# Side-chain changes at the interface of a minibinder with the thioesterase THEM4

Target, a bacterial acyl-coenzyme A thioesterase THEM4: MESSFECRDDYEGYPGQLHGGVIAMLLDGVMTNCLFATGRVAVTAELGIRYLHPVRTNVPALVRARVERARTRLQIVVAELIQDGKVKARASAKFLEASKPRSPQAPKPKAPSVNG

Starting binder, 71 residues: HKTLEEKHEDVLKAFKELKEIVDKYGGFGGYVEIPSSIAQPMDEYLIALRMELGAKNYQEAFENLLREAMQ

Predicted structure:
Amino acid sequence: MESSFECRDDYEGYPGQLHGGVIAMLLDGVMTNCLFATGRVAVTAELGIRYLHPVRTNVPALVRARVERARTRLQIVVAELIQDGKVKARASAKFLEASKPRSPQAPKPKAPSVNG
Amino acid sequence: HKTLEEKHEDVLKAFKELKEIVDKYGGFGGYVEIPSSIAQPMDEYLIALRMELGAKNYQEAFENLLREAMQ
Repeated sequence: MESSFECRDDYEGYPGQLHGGVIAMLLDGVMTNCLFATGRVAVTAELGIRYLHPVRTNVPALVRARVERARTRLQIVVAELIQDGKVKARASAKFLEASKPRSPQAPKPKAPSVNG
Repeated sequence: HKTLEEKHEDVLKAFKELKEIVDKYGGFGGYVEIPSSIAQPMDEYLIALRMELGAKNYQEAFENLLREAMQ
């Protein structure tokens, strides 16, 4: 799962730098979307962010995630924010499935198989 | 059983706490563990938003959330 983000200066913390909270939301968002695409419903157990370098405003960022490890009730997802070919921040999350989806229908249908 | 609007309010509160933690511990080389009391409302909202709006409309709503949270 990957996306591009414009890093508009609306989202600054220090001048010229994207706020670390926005960085966390971007990374968490791509990880959540990555997990959503798998069709699993899970509860966040752990989320960690490593801030490596400043993310510049007004420079496009690539934000991408992948499932690093998948078990019956456990998904470990990792993400990176990349700008100018350099990893500026990393995230990891553990998602725990409280229970498997049962034969009875879920309250809401899963998302369509095709994601944008 | 929270509504999407109630989840939205929870995210705004969680993001305020997130900013405080990141401002304190998020220097270069820093590693920040986000408490589940913050991470769970964020993820619950983002998942619900993606389910309700589909991929295209999700991005606009996500950016609106960021702008509101940065107020």

The site combined a helical face of the target, running from Gly20 to Phe36, with an exposed strand edge from Leu47 to Tyr51. The binder laid three helices across the target and paired a short strand with that edge. All structures, and the effect of every sequence change, were computed rather than measured. Each step altered the working design, the best sequence up to that point.

## 1. Binder positions 22, 46 and 67

When p.Val22Trp, p.Leu46Thr and p.Arg67Pro were introduced into the starting design, predicted binding was greatly weakened. The tryptophan added contact with target His19, and the threonine shifted from target Met25 to Thr32. Proline gave up the arginine's hydrogen bond and packing with target Tyr11 and, lacking an amide hydrogen, may have disturbed helix 3. The swaps were discarded.

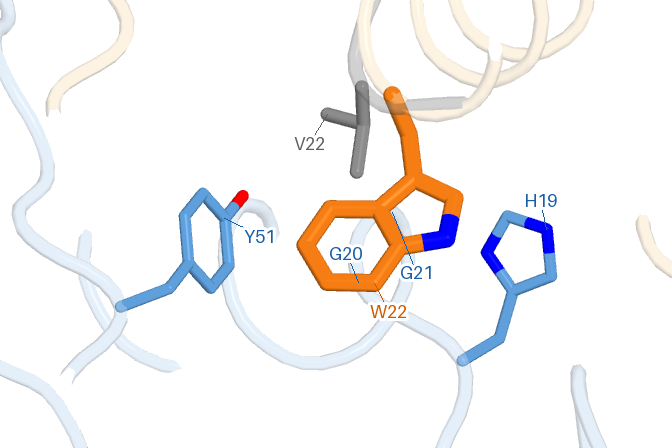
The p.Val22Trp swap near target His19, Gly20 and Tyr51, with the old side chain gray, the new one orange and target residues blue. The close-ups each come from a single predicted structure, whose polar contacts are dashed; only those that persist from model to model count as bonds in the text.

## 2. Binder positions 26, 50, 55 and 67

The binder bearing p.Gly26Trp, p.Arg50Trp, p.Ala55Asn and p.Arg67Phe was predicted to underperform the working design. Removing the two arginines cost hydrogen bonds to target Asn33 and Tyr11, for which aromatic packing on target Phe36 and Asp10 was perhaps a poor substitute. Binder positions 26 and 55 offered little contact before or after. Nothing was retained.

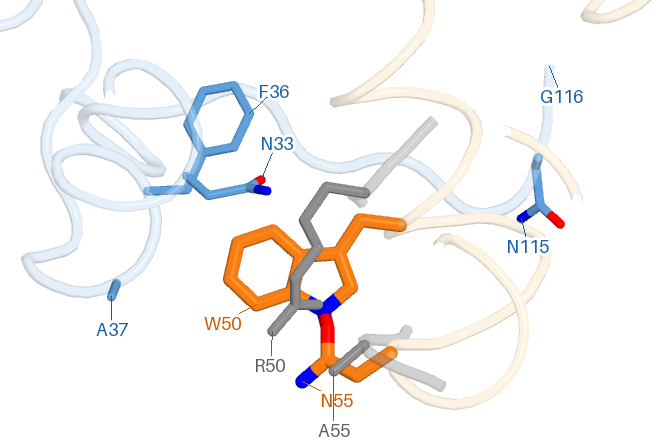
The p.Arg50Trp and p.Ala55Asn swaps with target Asn33, Phe36 and Asn115.

## 3. Binder positions 33 and 39

The sequence containing p.Glu33Met and p.Ala39Gly bound about as tightly as the working design in the prediction. Methionine, like glutamate, only grazed target Leu47 and Gly48. Glycine relinquished the alanine's packing on target Thr44 and Leu47, suggesting that those contacts were dispensable. The starting sequence stayed in place.

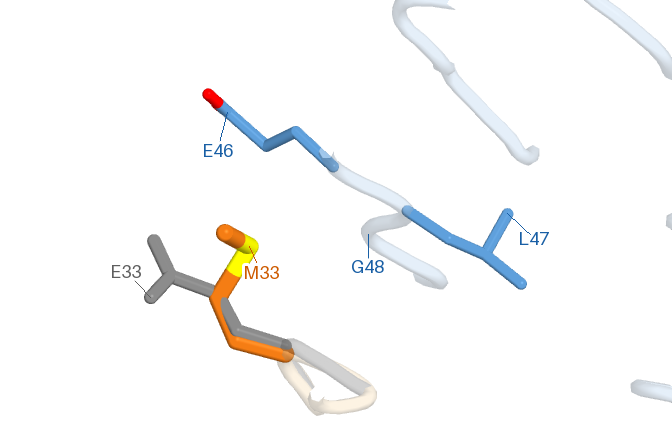
The p.Glu33Met swap beside target Glu46, Leu47 and Gly48.

## 4. Binder positions 34, 40, 50 and 66

For p.Ile34Leu, p.Gln40Leu, p.Arg50Phe and p.Leu66Ile, the computed verdict was that binding went down. Binder Leu34 held its backbone pairing with target Leu47 but no longer reached Ile49, while binder Ile66 preserved the leucine's contacts. The likelier cost lay at binder positions 40 and 50, where nonpolar side chains forfeited hydrogen bonds to the target's Thr44 backbone and Asn33. The set was rejected.

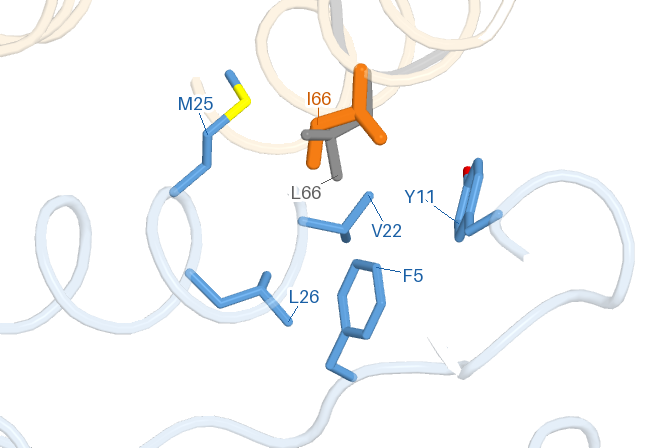
The p.Leu66Ile swap among target Phe5, Tyr11, Val22 and Met25.

## 5. Binder positions 19, 28, 34 and 46

In the variant with p.Lys19Arg, p.Phe28Pro, p.Ile34Val and p.Leu46Ile, predicted recognition of the target improved, and all four swaps entered the working design. Binder Ile46 moved from target Met25 onto Gly29 and Thr32, while neighbouring binder Ile47 gained target Phe36. Glycine leaves a shallow hollow in a helix, which a branched side chain may fill well.

The arginine still lay against target His19, and the valine stayed paired with target Leu47. Proline lost the phenylalanine's packing on target His53 and Pro54 but may have stiffened the binder loop. No single swap could be credited.

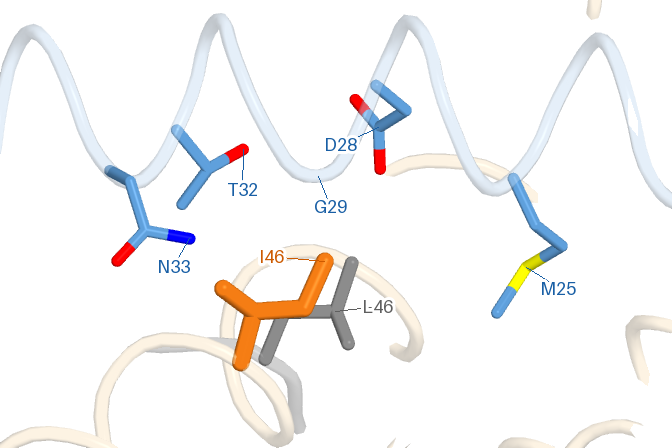
The p.Leu46Ile swap facing target Met25, Gly29 and Thr32.

## 6. Binder positions 30 and 69

Together, p.Gly30Lys and p.Ala69Gly were expected to improve binding, and both were carried forward. The contacts did little to explain this: binder position 30 made the same backbone pairing with target Tyr51, and position 69 had no lasting contact in either form. Replacing a flexible glycine may have steadied the binder strand.

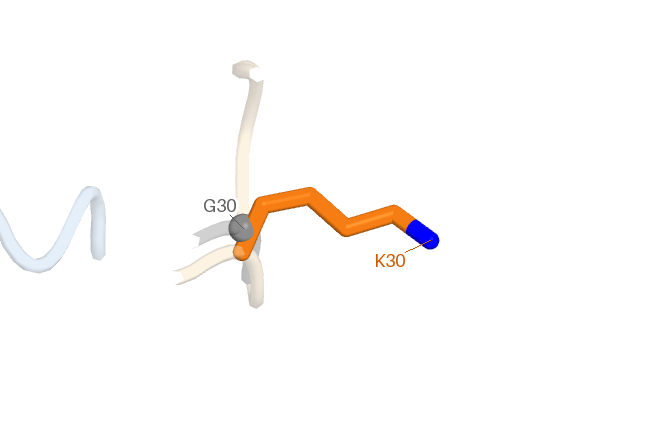
The p.Gly30Lys swap, with no target residue near enough to be drawn.

## 7. Binder positions 15, 33 and 65

Introducing p.Phe15Ala, p.Glu33Val and p.Leu65Trp weakened predicted binding. The phenylalanine had covered target Gly21, Val22 and Met25, whereas alanine reached only Met25. The tryptophan settled on that methionine, but binder Met42 and Phe62 lost it, so the added bulk may simply have displaced existing packing. Binder position 33 remained peripheral, and none of the swaps was kept.

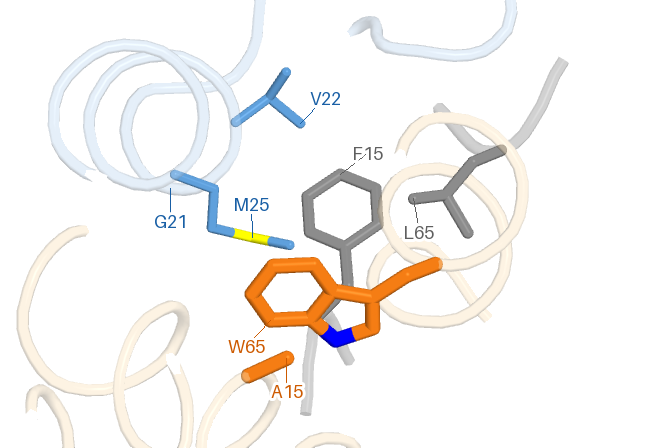
The p.Phe15Ala and p.Leu65Trp swaps around target Gly21, Val22 and Met25.

## 8. Binder positions 22, 39, 65 and 66

The binder bearing p.Val22Ala, p.Ala39Leu, p.Leu65Gln and p.Leu66Lys fell far below the working design in predicted binding and was dropped. It could not be placed reliably on the target, so its new contacts were unknown. Binder Leu66 had occupied a hydrophobic patch of target Phe5, Tyr11 and Met25, where a charged lysine would plausibly be costly. Shortening binder Val22 may also have reduced packing on target Gly20 and Tyr51.

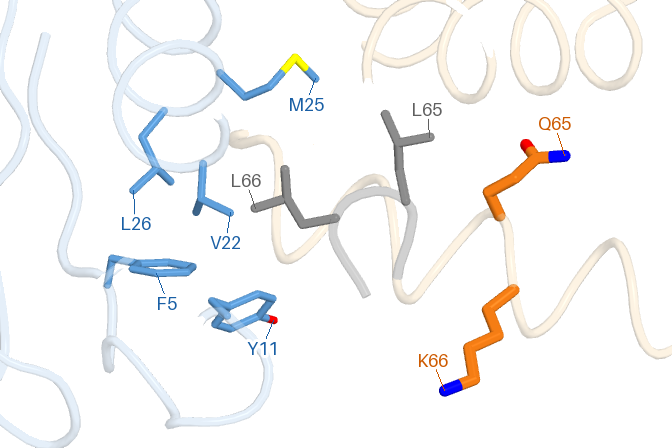
The p.Leu66Lys and p.Leu65Gln swaps, overlaid on the working design's pose, with target Phe5, Tyr11 and Met25.

## 9. Binder positions 19, 21 and 43

The sequence containing p.Arg19Lys, p.Ile21Leu and p.Asp43Phe was predicted to bind more tightly and became the working design. The aspartate had hydrogen-bonded to target Thr32 and Thr44, but sat near the like charge of target Asp28. Phenylalanine removed that repulsion and nestled among target Thr32, Leu35, Ala42, Val43, Ala45 and Phe95. Binder Gln40 also gained hydrogen bonds to the backbone of target Val43 and Ala45.

The restored lysine kept its contact with target His19, and binder position 21 stayed off the interface. Filling the largely nonpolar pocket was therefore the most plausible cause, although that swap was not tested alone.

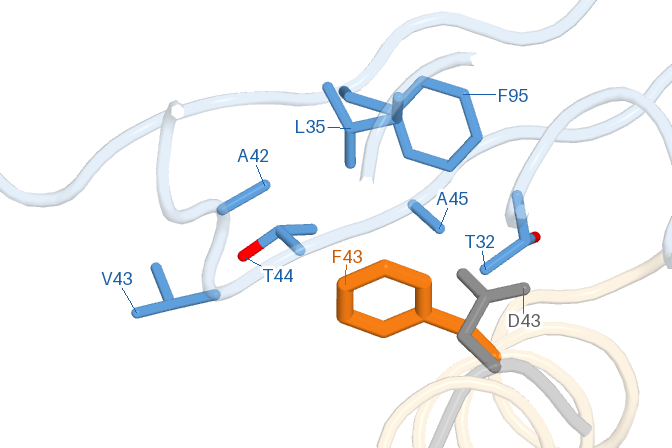
The p.Asp43Phe swap amid target Thr32, Leu35, Val43, Ala45 and Phe95.

## 10. Binder positions 31, 33 and 63

With p.Tyr31Leu, p.Glu33Lys and p.Glu63Tyr, computed binding was essentially flat. Leucine kept contact with target Arg50 but lost Gly48 and Ile49, while the new tyrosine stayed on target Phe5 and hydrogen-bonded to the backbone of Ser4. These effects may have cancelled. Binder position 33 remained marginal despite its reversed charge, and the working design stood.

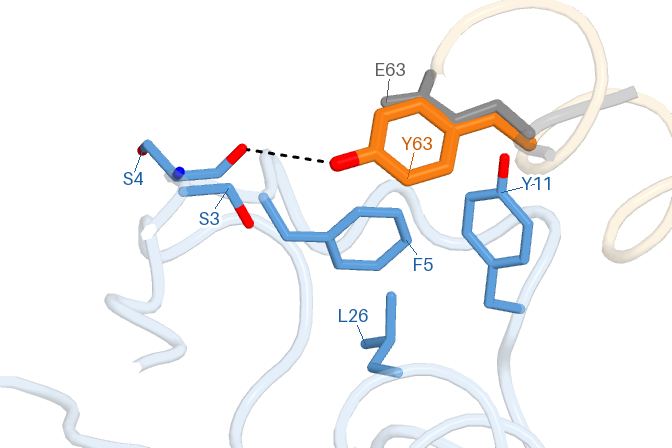
The p.Glu63Tyr swap near target Ser4 and Phe5.

## 11. Binder positions 19, 28 and 47

In the variant with p.Lys19Ala, p.Pro28Gln and p.Ile47Ala, predicted recognition was far poorer than in the working design. Glutamine preserved the proline's contact with target Pro54, but both alanines fell short of their partners. Binder position 47 lost its packing on target Thr32 and Phe36, and position 19 scarcely reached target His19, which also lost its hydrogen bond from binder Asp23. Stripping two separate patches probably accounted for the decline. The variant was set aside.

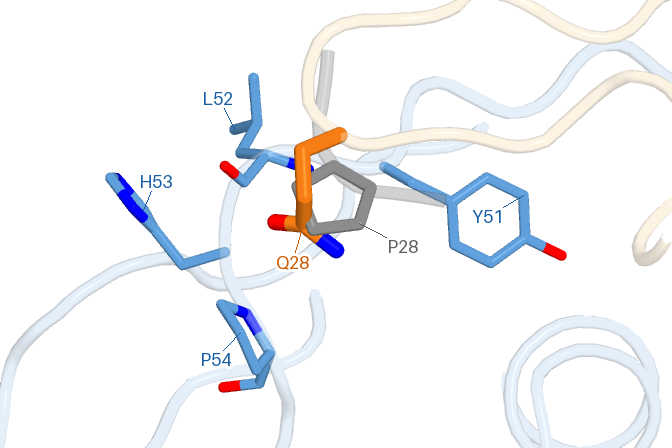
The p.Pro28Gln swap alongside target Tyr51, His53 and Pro54.

## 12. Binder positions 29 and 46

The pair p.Gly29Ile and p.Ile46Tyr was expected to weaken binding and was not adopted. Tyrosine extended contact from target Asp28 and Thr32 to Met25 and Gly29, hydrogen-bonding to the Met25 backbone. However, binder Ile29 traded the glycine's backbone pairing with target Tyr51 for packing, and binder Val22 lost that residue too. The broader helical contact apparently did not offset the disturbed strand.

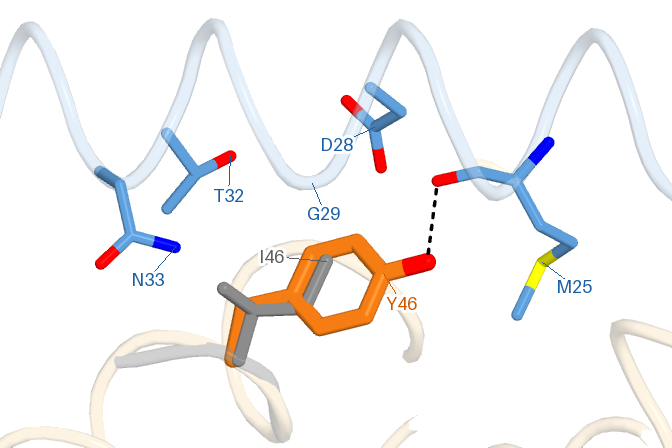
The p.Ile46Tyr swap against target Met25, Asp28, Gly29 and Thr32.

## 13. Binder positions 15, 22, 31 and 58

When p.Phe15Leu, p.Val22Thr, p.Tyr31Trp and p.Tyr58Phe were introduced, modelled binding weakened, and the working design was left unchanged. Leucine lost target Gly21, tryptophan lost target Gly48, and phenylalanine lacked the hydroxyl that had bonded to target Asn33. Threonine gained a hydrogen bond to the backbone of target Gly21 but left Tyr51. Several small losses may have accumulated.

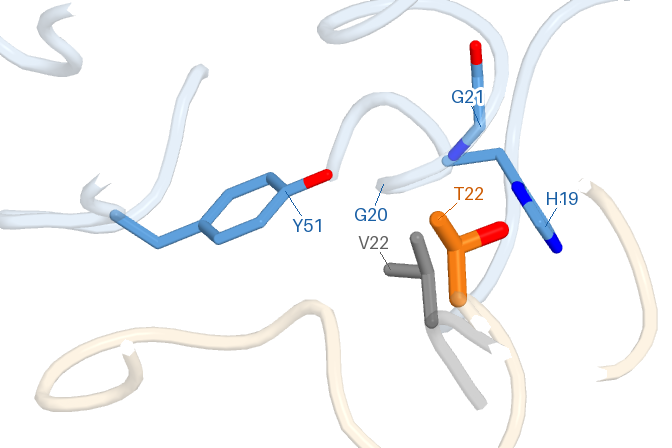
The p.Val22Thr swap near target Gly20, Gly21 and Tyr51.

## 14. Binder positions 29, 31, 34 and 40

The binder bearing p.Gly29Leu, p.Tyr31Gln, p.Val34Ile and p.Gln40Phe underperformed the working design in the prediction and was discarded. Leucine maintained backbone pairing with target Tyr51, and isoleucine regained target Ile49. The new glutamine exchanged broad packing along the target strand for a hydrogen bond to Arg50. Binder Phe40 found no stable partner, and losing the bonds to the target's Val43 and Ala45 backbone was a likely cost.

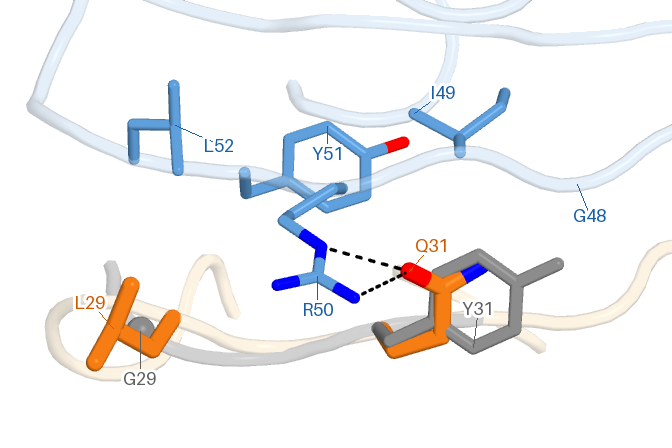
The p.Tyr31Gln and p.Gly29Leu swaps along target Ile49, Arg50 and Tyr51.

## 15. Binder positions 30, 40, 42 and 50

The sequence containing p.Lys30Trp, p.Gln40Leu, p.Met42Lys and p.Arg50Ser was predicted to bind much more loosely and was rejected. Tryptophan kept the pairing with target Tyr51, and serine still hydrogen-bonded to target Asn33, though without packing on it. Leucine gave up the glutamine's bonds to the target backbone. Binder Lys42 formed a salt bridge with target Asp28, but its charge beside hydrophobic target Met25 may have been costly to shield from water.

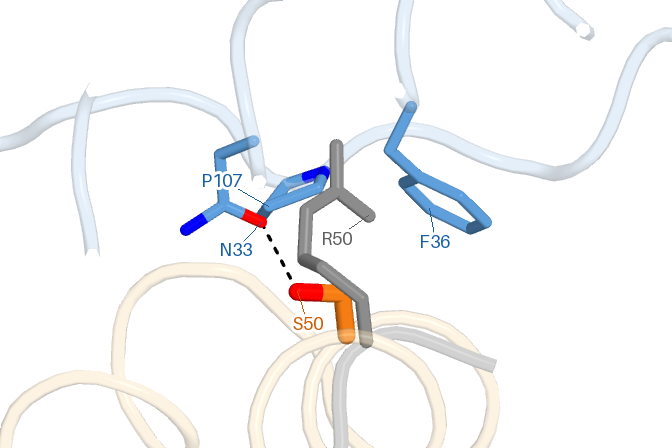
The p.Arg50Ser swap beside target Asn33 and Phe36.

## 16. Binder positions 30, 34 and 51

For p.Lys30Gly, p.Val34Ile and p.Met51Glu, the computed call was reduced binding, so none was kept. Backbone pairing with target Tyr51 and Leu47 survived, although the restored glycine may have loosened the binder strand. Glutamate placed a charge against target Phe36, a ring probably better suited to methionine. Binder Gln40 also shifted its hydrogen bonding from the backbone of target Val43 and Ala45 to that of Thr44.

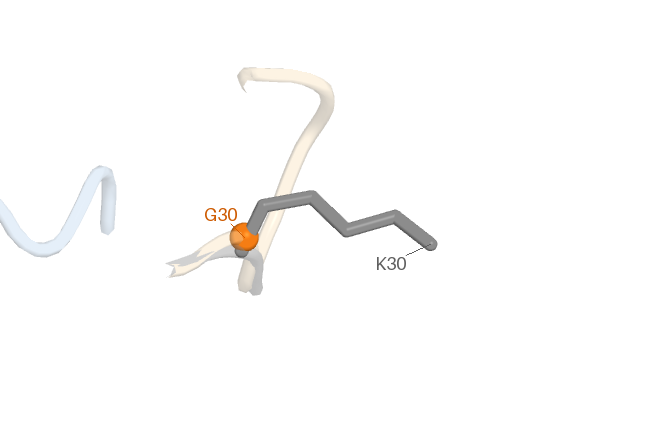
The p.Lys30Gly swap, with no target residue within drawing range.

## The resulting design and the preferences of the site

The best design emerged from step 9, with a confidently modelled interface and far better predicted binding than the start. It carried p.Ile21Leu, p.Phe28Pro, p.Gly30Lys, p.Ile34Val, p.Asp43Phe, p.Leu46Ile and p.Ala69Gly.

Final binder: HKTLEEKHEDVLKAFKELKELVDKYGGPGKYVEVPSSIAQPMFEYIIALRMELGAKNYQEAFENLLREGMQ

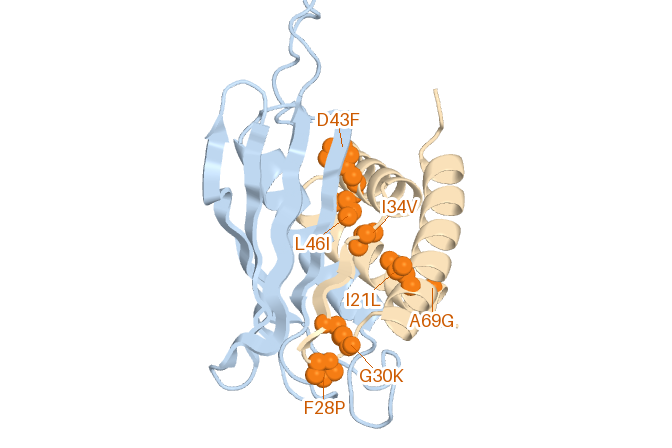
The whole final complex, with the target pale blue, the binder pale orange and side chains differing from the start as orange spheres.

Because swaps were always combined, preferences at single positions remained inferences. The predictions favored nonpolar cover of the target's helical face: binder Phe43 in the pocket by target Leu35 and Phe95, Ile46 and Ile47 around target Thr32, and Met51 on target Phe36. They likewise favored binder Phe15, Met42, Phe62 and Leu66 around target Met25, with binder Val22 against target Gly20 and Tyr51.

The favored binder paired its backbone with target Leu47, Ile49 and Tyr51, using glycine at position 29, lysine at 30 and valines at 32 and 34. Its polar anchors were Gln40 for the target backbone, Arg50 and Tyr58 for target Asn33, Arg67 for target Tyr11, and Asp23, beside the long Lys19, for target His19. Binder position 33 appeared comparatively permissive. The predictions argued against an acid near target Asp28, charges on the hydrophobic patches, proline within helix 3, shortening well-packed side chains to alanine, and trading polar anchors for nonpolar bulk.